The target is Hcp, the type VI secretion system tube protein from Morganellaceae: MANMIYVTIKGESQGLISQGCSTLDSIGNRYQNGFENKIMVLQFNHGLTVAQHVNYQPVNFIKLLDKSSPLLMIAAANREKLELTFDIYRTSSIGSQELFYSILLTGARICDLNVNYPHVINDNNGQPEEVVSVQYANITCRHHMAGTSGYLIWDEMVY

The starting design is a 63-residue minibinder: SRVEEAELPGASVVLRYPEDEDDPNGIVTLESTLVQGASDEAVDAFAAARDRFMALAQRILSN

Predicted starting complex, target first:
Amino acid sequence: MANMIYVTIKGESQGLISQGCSTLDSIGNRYQNGFENKIMVLQFNHGLTVAQHVNYQPVNFIKLLDKSSPLLMIAAANREKLELTFDIYRTSSIGSQELFYSILLTGARICDLNVNYPHVINDNNGQPEEVVSVQYANITCRHHMAGTSGYLIWDEMVY
Amino acid sequence: SRVEEAELPGASVVLRYPEDEDDPNGIVTLESTLVQGASDEAVDAFAAARDRFMALAQRILSN
């Protein structure tokens, strides 16, 4: 069984942005029961550098175009403060999905949105995808089965 | 400096850190990628690399 990645996004102004994103009317037959208010994450990329000075790269993730897409555009335009919870699930020995690892971003803001529409003539079963880049003030990583967690702080340089 | 890396179906990790893990001027970097549907092995490698990064980073950042 394949392991799954989902993100829950809450906006300070808009509330639960990920609401209804994994449903039939949002992403069609690609949704899975039990994840209706989460966004399926196709890929997660993250660079981290720590020296005497704390430097973090934005988190990048790829998602299908879904109900959250126009809300994320609004969040980006308004510099809306977000909370993102990435949940990574494993299939247990009895076949159920178990939460294995989580990454929590707080004080987060979208720094880039990019939508890739597949080439019309070469429609290689492509669906529109959206690449989201997020800056954040805090990151927490949790390994649920081991009970460990890490906490790092990134203050955005505005001035 | 040292480099630890793994390239697995659905995950990629590259961890760089100083030979002396207690070097107060050391730099620790992690690049990590996880793809939907990654194997258990790939997910384990992704999580383990992040755990190791945190341990190395805390040694650099300690007062």
């Amino acid at each position: 069984m394949a392991n799954m990645i989902y993100v829950t996004i809450k906006g300070e102004s808009q509330g639960l942005i990920s609401q209804g994103c994994s449903t039939l009317d949002s992403i069609g037959n690609r949704y899975q029961n039990g994840f209706e208010n989460k966004i399926m994450v196709l890929q997660f990329n993250h660079g981290l550098t720590v020296a005497q000075h704390v430097n973090y790269q934005p988190v990048n993730f790829i998602k299908l175009l879904d109900k959250s897409s126009p809300l994320l555009m609004i969040a980006a335009a308004n510099r809306e403060k977000l909370e993102l919870t990435f949940d990574i699930y494993r299939t247990s020995s009895i076949g159920s999905q178990e939460l294995f690892y989580s990454i929590l971003l707080t004080g987060a803001r979208i720094c880039d949105l990019n939508v890739n529409y597949p080439h019309v003539i070469n429609d290689n079963n492509g669906q529109p995808e959206e690449v989201v880049s997020v800056q954040y003030a805090n990151i927490t990583c949790r390994h649920h089965m081991a009970g460990t967690s890490g906490y790092l702080i990134w203050d955005e340089m505005v001035y | 400096s040292r480099v630890e890396e793994a390239e697995l179906p659905g995950a990629s990790v590259v961890l760089r850190y100083p030979e002396d893990e207690d070097d107060p001027n050391g730099i620790v970097t992690l690049e990590s990628t996880l793809v939907q549907g990654a194997s258990d092995e790939a997910v384990d490698a992704f999580a383990a690399a992040r755990d190791r990064f945190m341990a190395l980073a805390q040694r650099i950042l300690s007062n």

The site centres on an Hcp strand running from L42 to V50, which pairs with the binder's third strand. The following binder loop passes Hcp N3, and the binder's helix covers a largely hydrophobic surface including Hcp L48, I88, F100 and Y101, with Hcp R90 at one end. All structures and binding outcomes here are computed predictions, and none comes from an assay. Each step modifies the incumbent, the best design so far.

## Step 1: L30 and E31

Together, L30→G and E31→K leave predicted binding about the same. Glycine keeps the backbone hydrogen bond to Hcp L48, and lysine, like glutamate, only grazes Hcp H46 and G47. The pairing here seems to rely on the main chain, and the starting design stays.

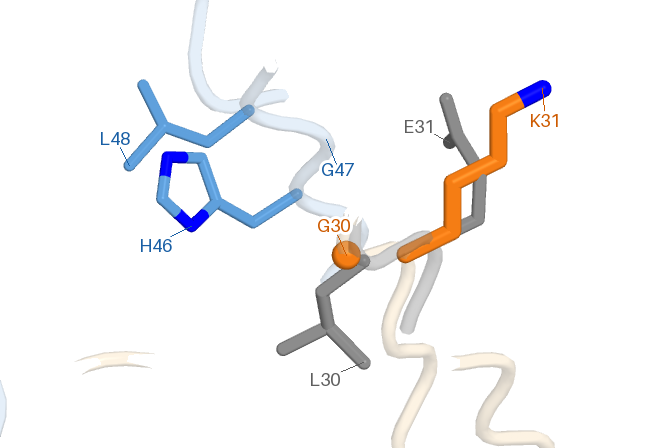
L30→G and E31→K beside Hcp H46, G47 and L48, with old side chains gray, new ones orange and target residues blue. Only one of the repeated predictions is pictured each time, with dashes for its possible hydrogen bonds; the text follows the consensus of the predictions, so the two can differ.

## Step 2: V35

V35→S ties with the incumbent and is not kept. Valine rests against Hcp Q43, whereas serine hydrogen-bonds to it, apparently an even exchange.

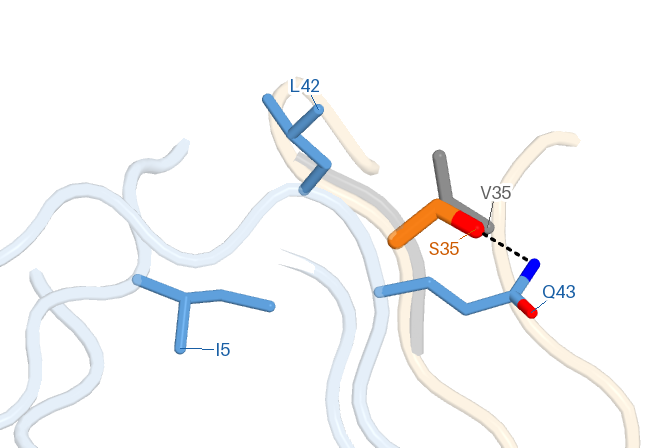
V35→S with Hcp I5, L42 and Q43.

## Step 3: S32

S32→V is predicted to boost binding and is carried forward. Serine's side-chain hydrogen bond to the Hcp H46 backbone gives way to valine packing against that histidine, while the strand pairing persists. Valine's preference for β-strands may add to the benefit of this packing.

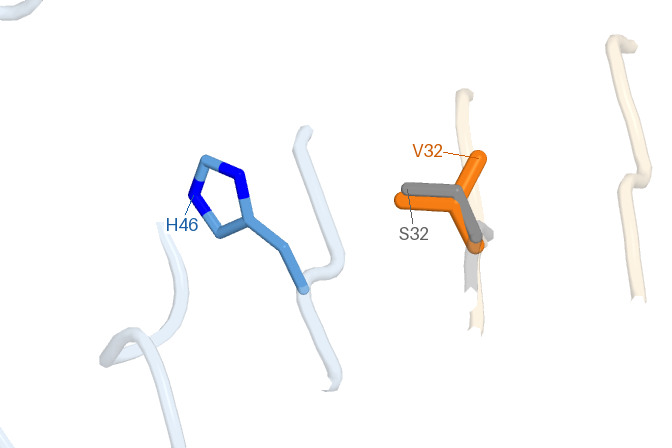
S32→V beside Hcp H46.

## Step 4: I27

With I27→R, predicted binding is essentially unchanged, so the incumbent stands. This loop residue trades contact with Hcp A51 for contact with Hcp T49, and the added charge forms no salt bridge.

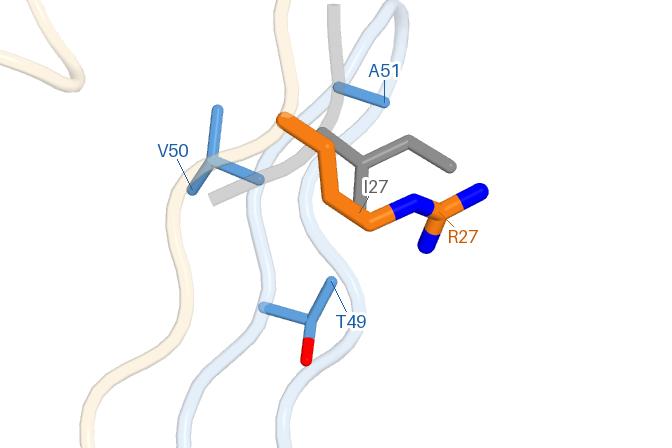
I27→R with Hcp T49, V50 and A51.

## Step 5: I27 and F53

The pair I27→L and F53→Y is level by the score and is set aside. Leucine loosens the loop's contact with Hcp A51, while tyrosine in the helix retains phenylalanine's packing against Hcp L48 and V50. Either aromatic ring appears to suit this patch.

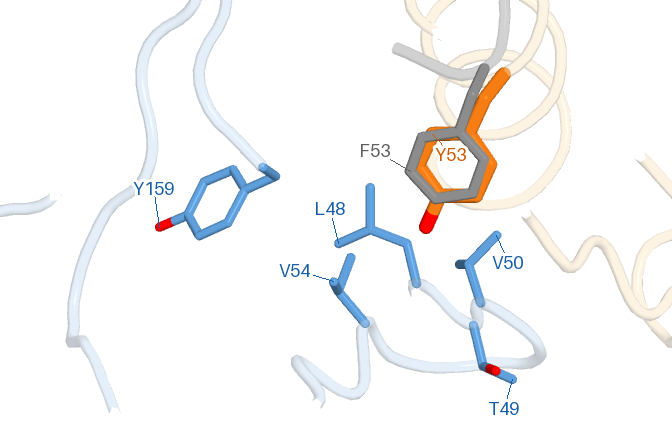
F53→Y with Hcp L48, T49, V50 and V54.

## Step 6: D40

D40→A is predicted to diminish binding. At the start of the helix, aspartate forms a salt bridge with Hcp R90 and hydrogen-bonds to Hcp N3. Alanine hardly reaches either, which suggests that the carboxylate anchors this end.

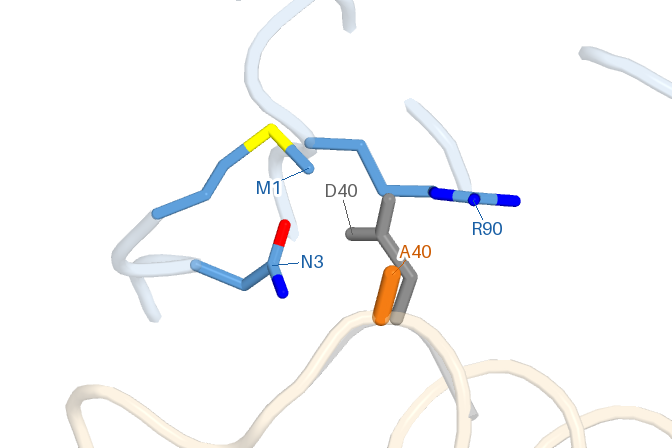
D40→A with Hcp M1, N3 and R90.

## Step 7: A38

After A38→F, predicted binding is weaker. The ring adds packing against Hcp N3, M4, I5 and I88, but the loop loses its main-chain pairing with Hcp N3, and binder V43 parts from Hcp I88. The extra bulk probably displaces a better arrangement.

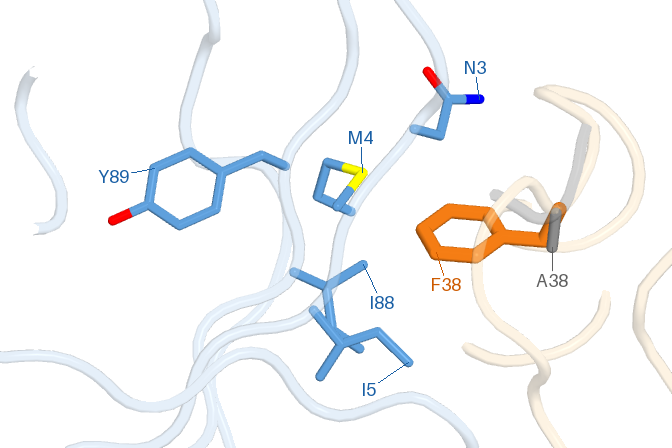
A38→F with Hcp N3, M4, I5 and I88.

## Step 8: D44

D44→Y is inferior by the score. This helix aspartate also forms a salt bridge with Hcp R90, whereas tyrosine finds no stable partner. The arginine thus seems best served by acids on successive helical turns.

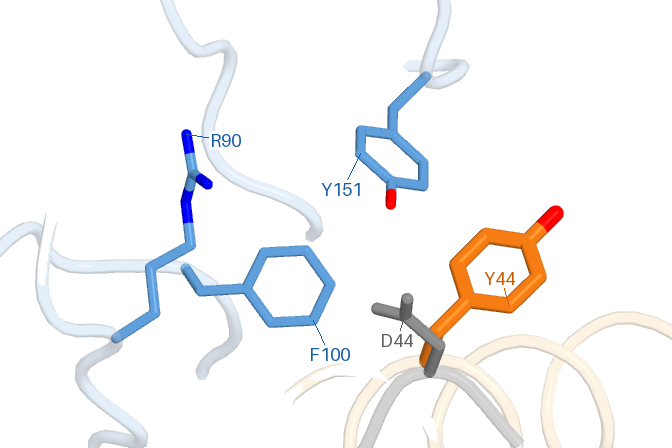
D44→Y with Hcp R90, F100 and Y151.

## Step 9: M54 and I60

With M54→F and I60→R, predicted binding is stronger, and both helix replacements enter the incumbent. Methionine lies against Hcp I139, C141 and L152, while phenylalanine meets Hcp L48 instead. Arginine exchanges isoleucine's packing against Hcp V50 for a hydrogen bond to its backbone. Binder V28, T29 and L30 also gain packing along the Hcp strand, so this end may be seated more snugly, although neither replacement can be credited alone.

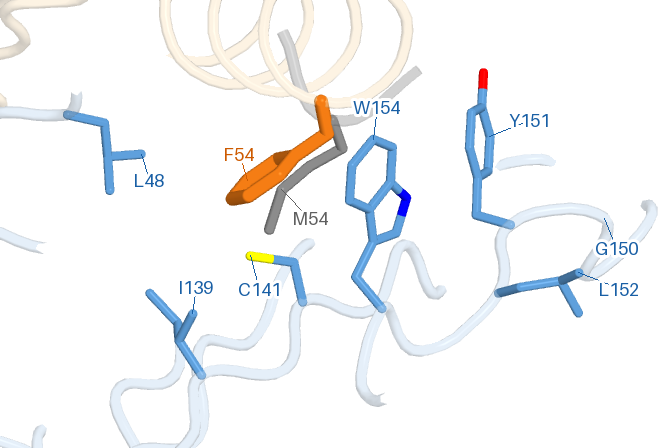
M54→F with Hcp L48, I139, C141 and L152.

## Step 10: G26

G26→W is predicted to diminish binding greatly. Both residues merely brush Hcp V50 and A51, but binder N25 loses its hydrogen bond to Hcp Q52, and binder V28 its packing against Hcp V50. Glycine may permit a loop conformation that tryptophan cannot adopt.

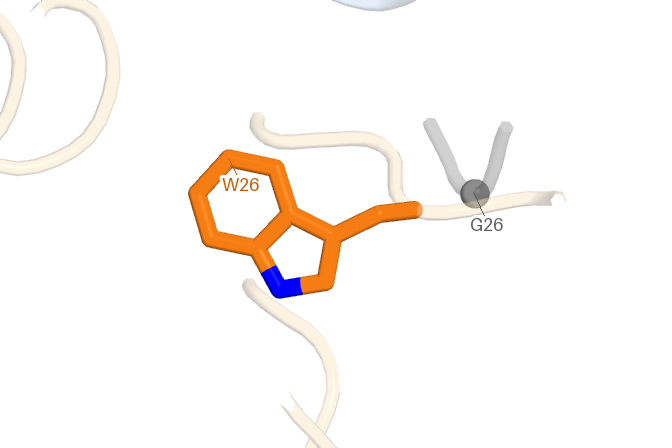
G26→W, with no target residue near enough to draw.

## Step 11: D40 and V43

Combining D40→T with V43→W makes predicted binding far weaker. Threonine still hydrogen-bonds to Hcp N3 but forfeits the salt bridge to Hcp R90. Tryptophan keeps valine's contacts with Hcp I88 and F100 and reaches Hcp I5 and Y101, while binder L34 loses its hold on Hcp I5 and I88. Lost charge, crowding or both could be responsible.

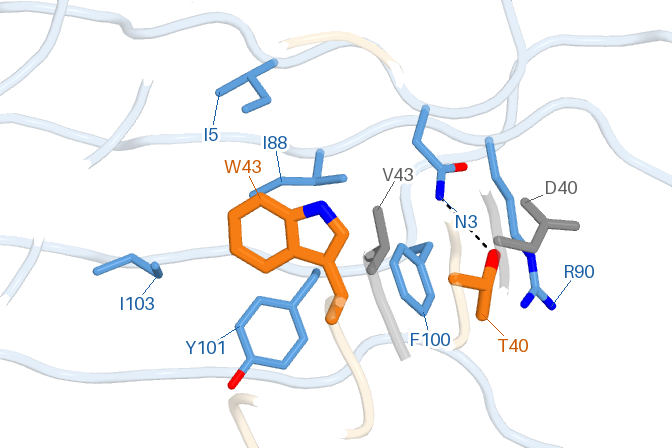
D40→T and V43→W with Hcp N3, I5, I88, R90 and F100.

## Step 12: T33 and Q36

T33→S with Q36→A makes little difference by the score, and neither is retained. Serine gives up threonine's contact with Hcp Q43 and hydrogen bond to Hcp N45. Alanine loses glutamine's hydrogen bonds to the backbone of Hcp I5 and V41 but still pairs with Hcp L42. These side-chain bonds appear dispensable.

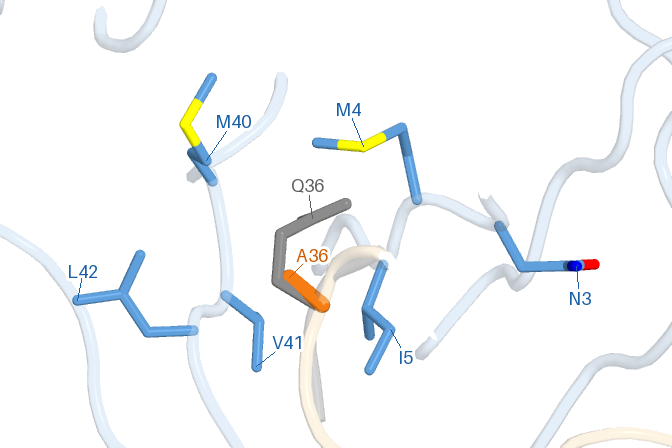
Q36→A with Hcp M4, I5, M40, V41 and L42.

## Step 13: V32 and R60

The design carrying V32→L and R60→I is far inferior by the score. Leucine preserves the backbone pairing with Hcp H46 but not valine's packing, and the restored isoleucine lacks arginine's hydrogen bond to Hcp V50. Interactions gained in steps 3 and 9 disappear together, so their shares of the loss are unresolved.

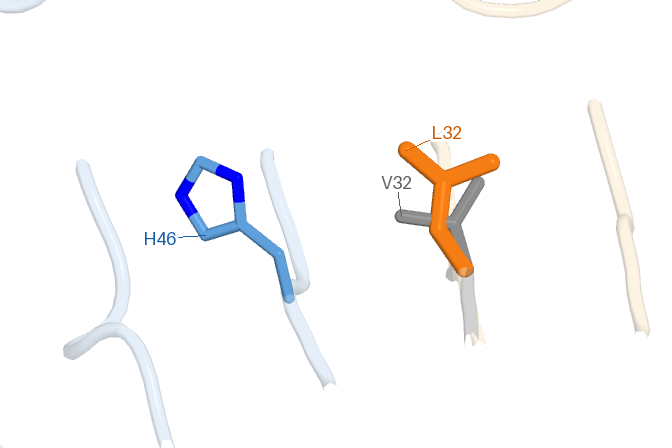
V32→L beside Hcp H46.

## Step 14: T33

Alone, T33→S leaves predicted binding much as it was, and threonine stays. The contacts with Hcp Q43 and N45 again fade, supporting the inference that they contribute little.

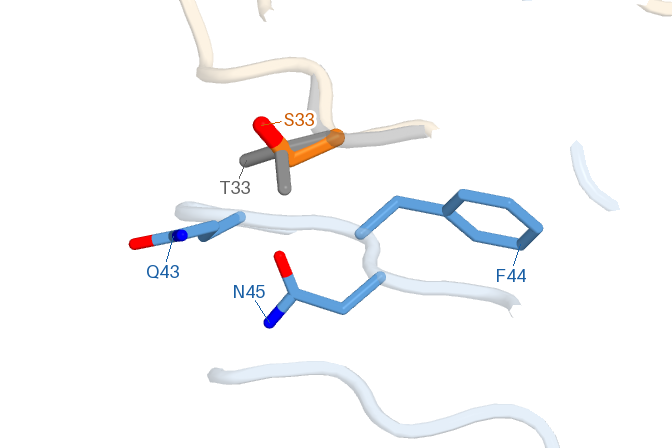
T33→S with Hcp Q43, F44 and N45.

## Step 15: Q36 and L61

Q36→I and L61→I are jointly predicted to diminish binding. Binder I36 keeps the packing against Hcp M4, M40 and L42 without glutamine's side-chain hydrogen bonds, while the helix end loses contact with Hcp H53. Since alanine at 36 was tolerated, those missing bonds are an unlikely explanation by themselves.

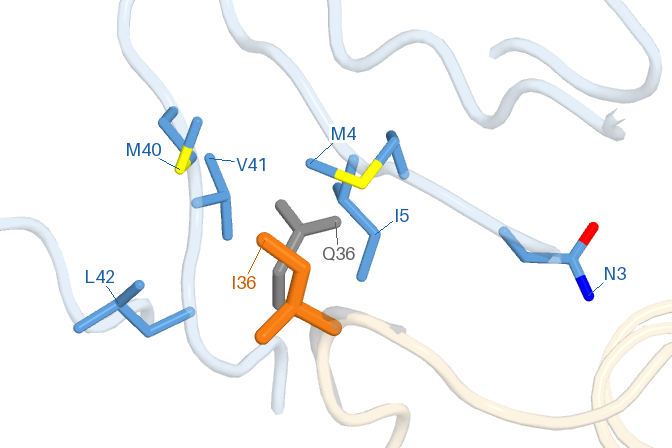
Q36→I with Hcp M4, M40 and L42.

## Step 16: E31 and Q36

When E31→Q accompanies Q36→I, predicted binding is weaker. Binder Q31 gains a hydrogen bond to the Hcp H46 backbone and binder I36 behaves as before, but binder A38 no longer pairs with Hcp N3. The shared isoleucine is the natural suspect, perhaps because β-branching strains this loop, though it is never tested alone.

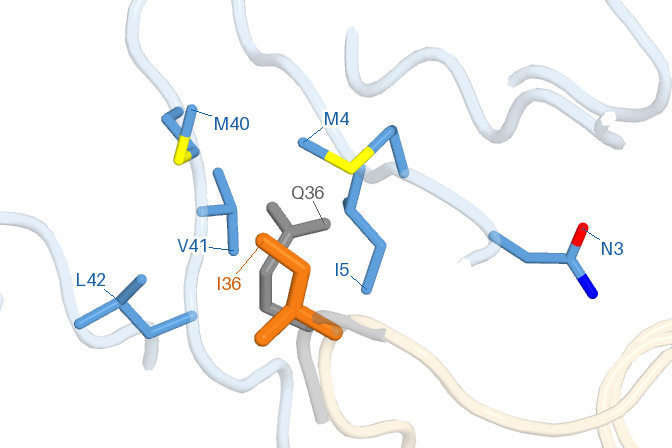
Q36→I with Hcp N3, I5, V41 and L42.

## Step 17: V35

V35→S, now on the current incumbent, is neutral by the score and is not adopted. This time serine loses valine's packing against Hcp Q43 without gaining a hydrogen bond, so neither interaction seems important.

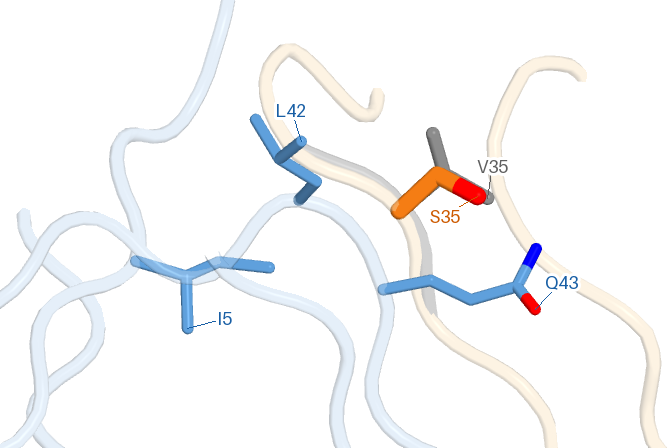
V35→S beside Hcp I5, L42 and Q43.

## Step 18: N25 and D40

N25→S with D40→W is predicted to diminish binding sharply. Serine drops the loop's hydrogen bond to Hcp Q52, and tryptophan leans on Hcp M1 in place of aspartate's bonds to Hcp N3 and R90. The result fits a need for the acid, although serine may contribute.

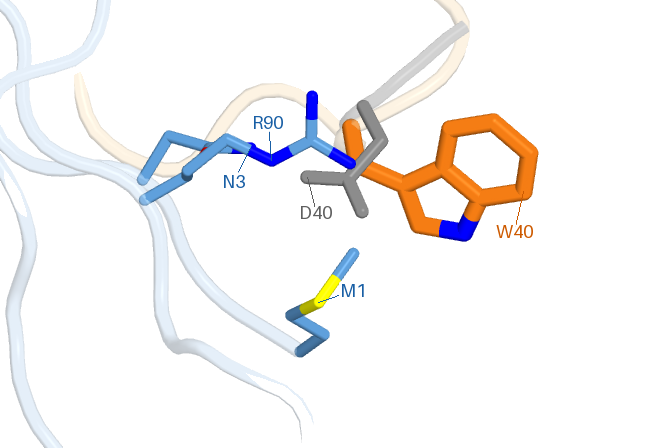
D40→W with Hcp M1, N3 and R90.

## The resulting design

The best design carries S32→V, M54→F and I60→R, is far superior to the start by the score, and has a confidently predicted interface. Its sequence is: SRVEEAELPGASVVLRYPEDEDDPNGIVTLEVTLVQGASDEAVDAFAAARDRFFALAQRRLSN

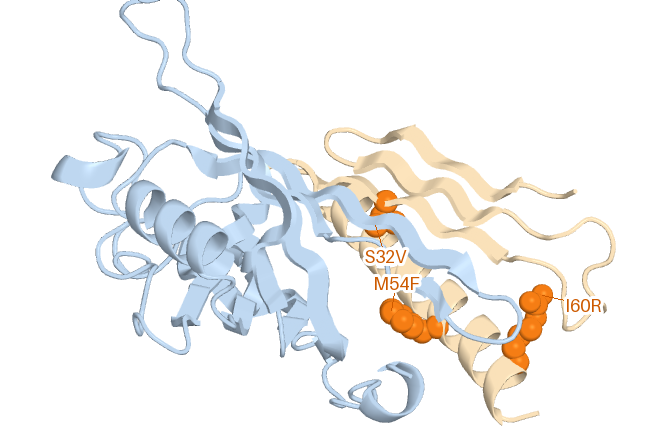
The final complex, with Hcp pale blue, the binder pale orange and side chains that differ from the start as orange spheres.

The predictions favor a binder whose strand pairs with Hcp through the backbone at positions 28, 30, 32 and 34, with valine at 32 against Hcp H46. Binder positions 27, 30, 31, 33 and 35 tolerate some variation. Binder L34, V43 and F46 cover the hydrophobic surface around Hcp I88, and aspartates at 40 and 44 engage Hcp R90. Further along the helix, the favored combination is aromatic rings at 53 and 54 against Hcp L48, with arginine at 60 reaching the Hcp V50 backbone.

The predictions disfavor removing either aspartate or placing large rings at binder loop positions 26 and 38. Tryptophan at 43, leucine at 32 and isoleucine at 36 are also best avoided, though that evidence comes only from paired replacements.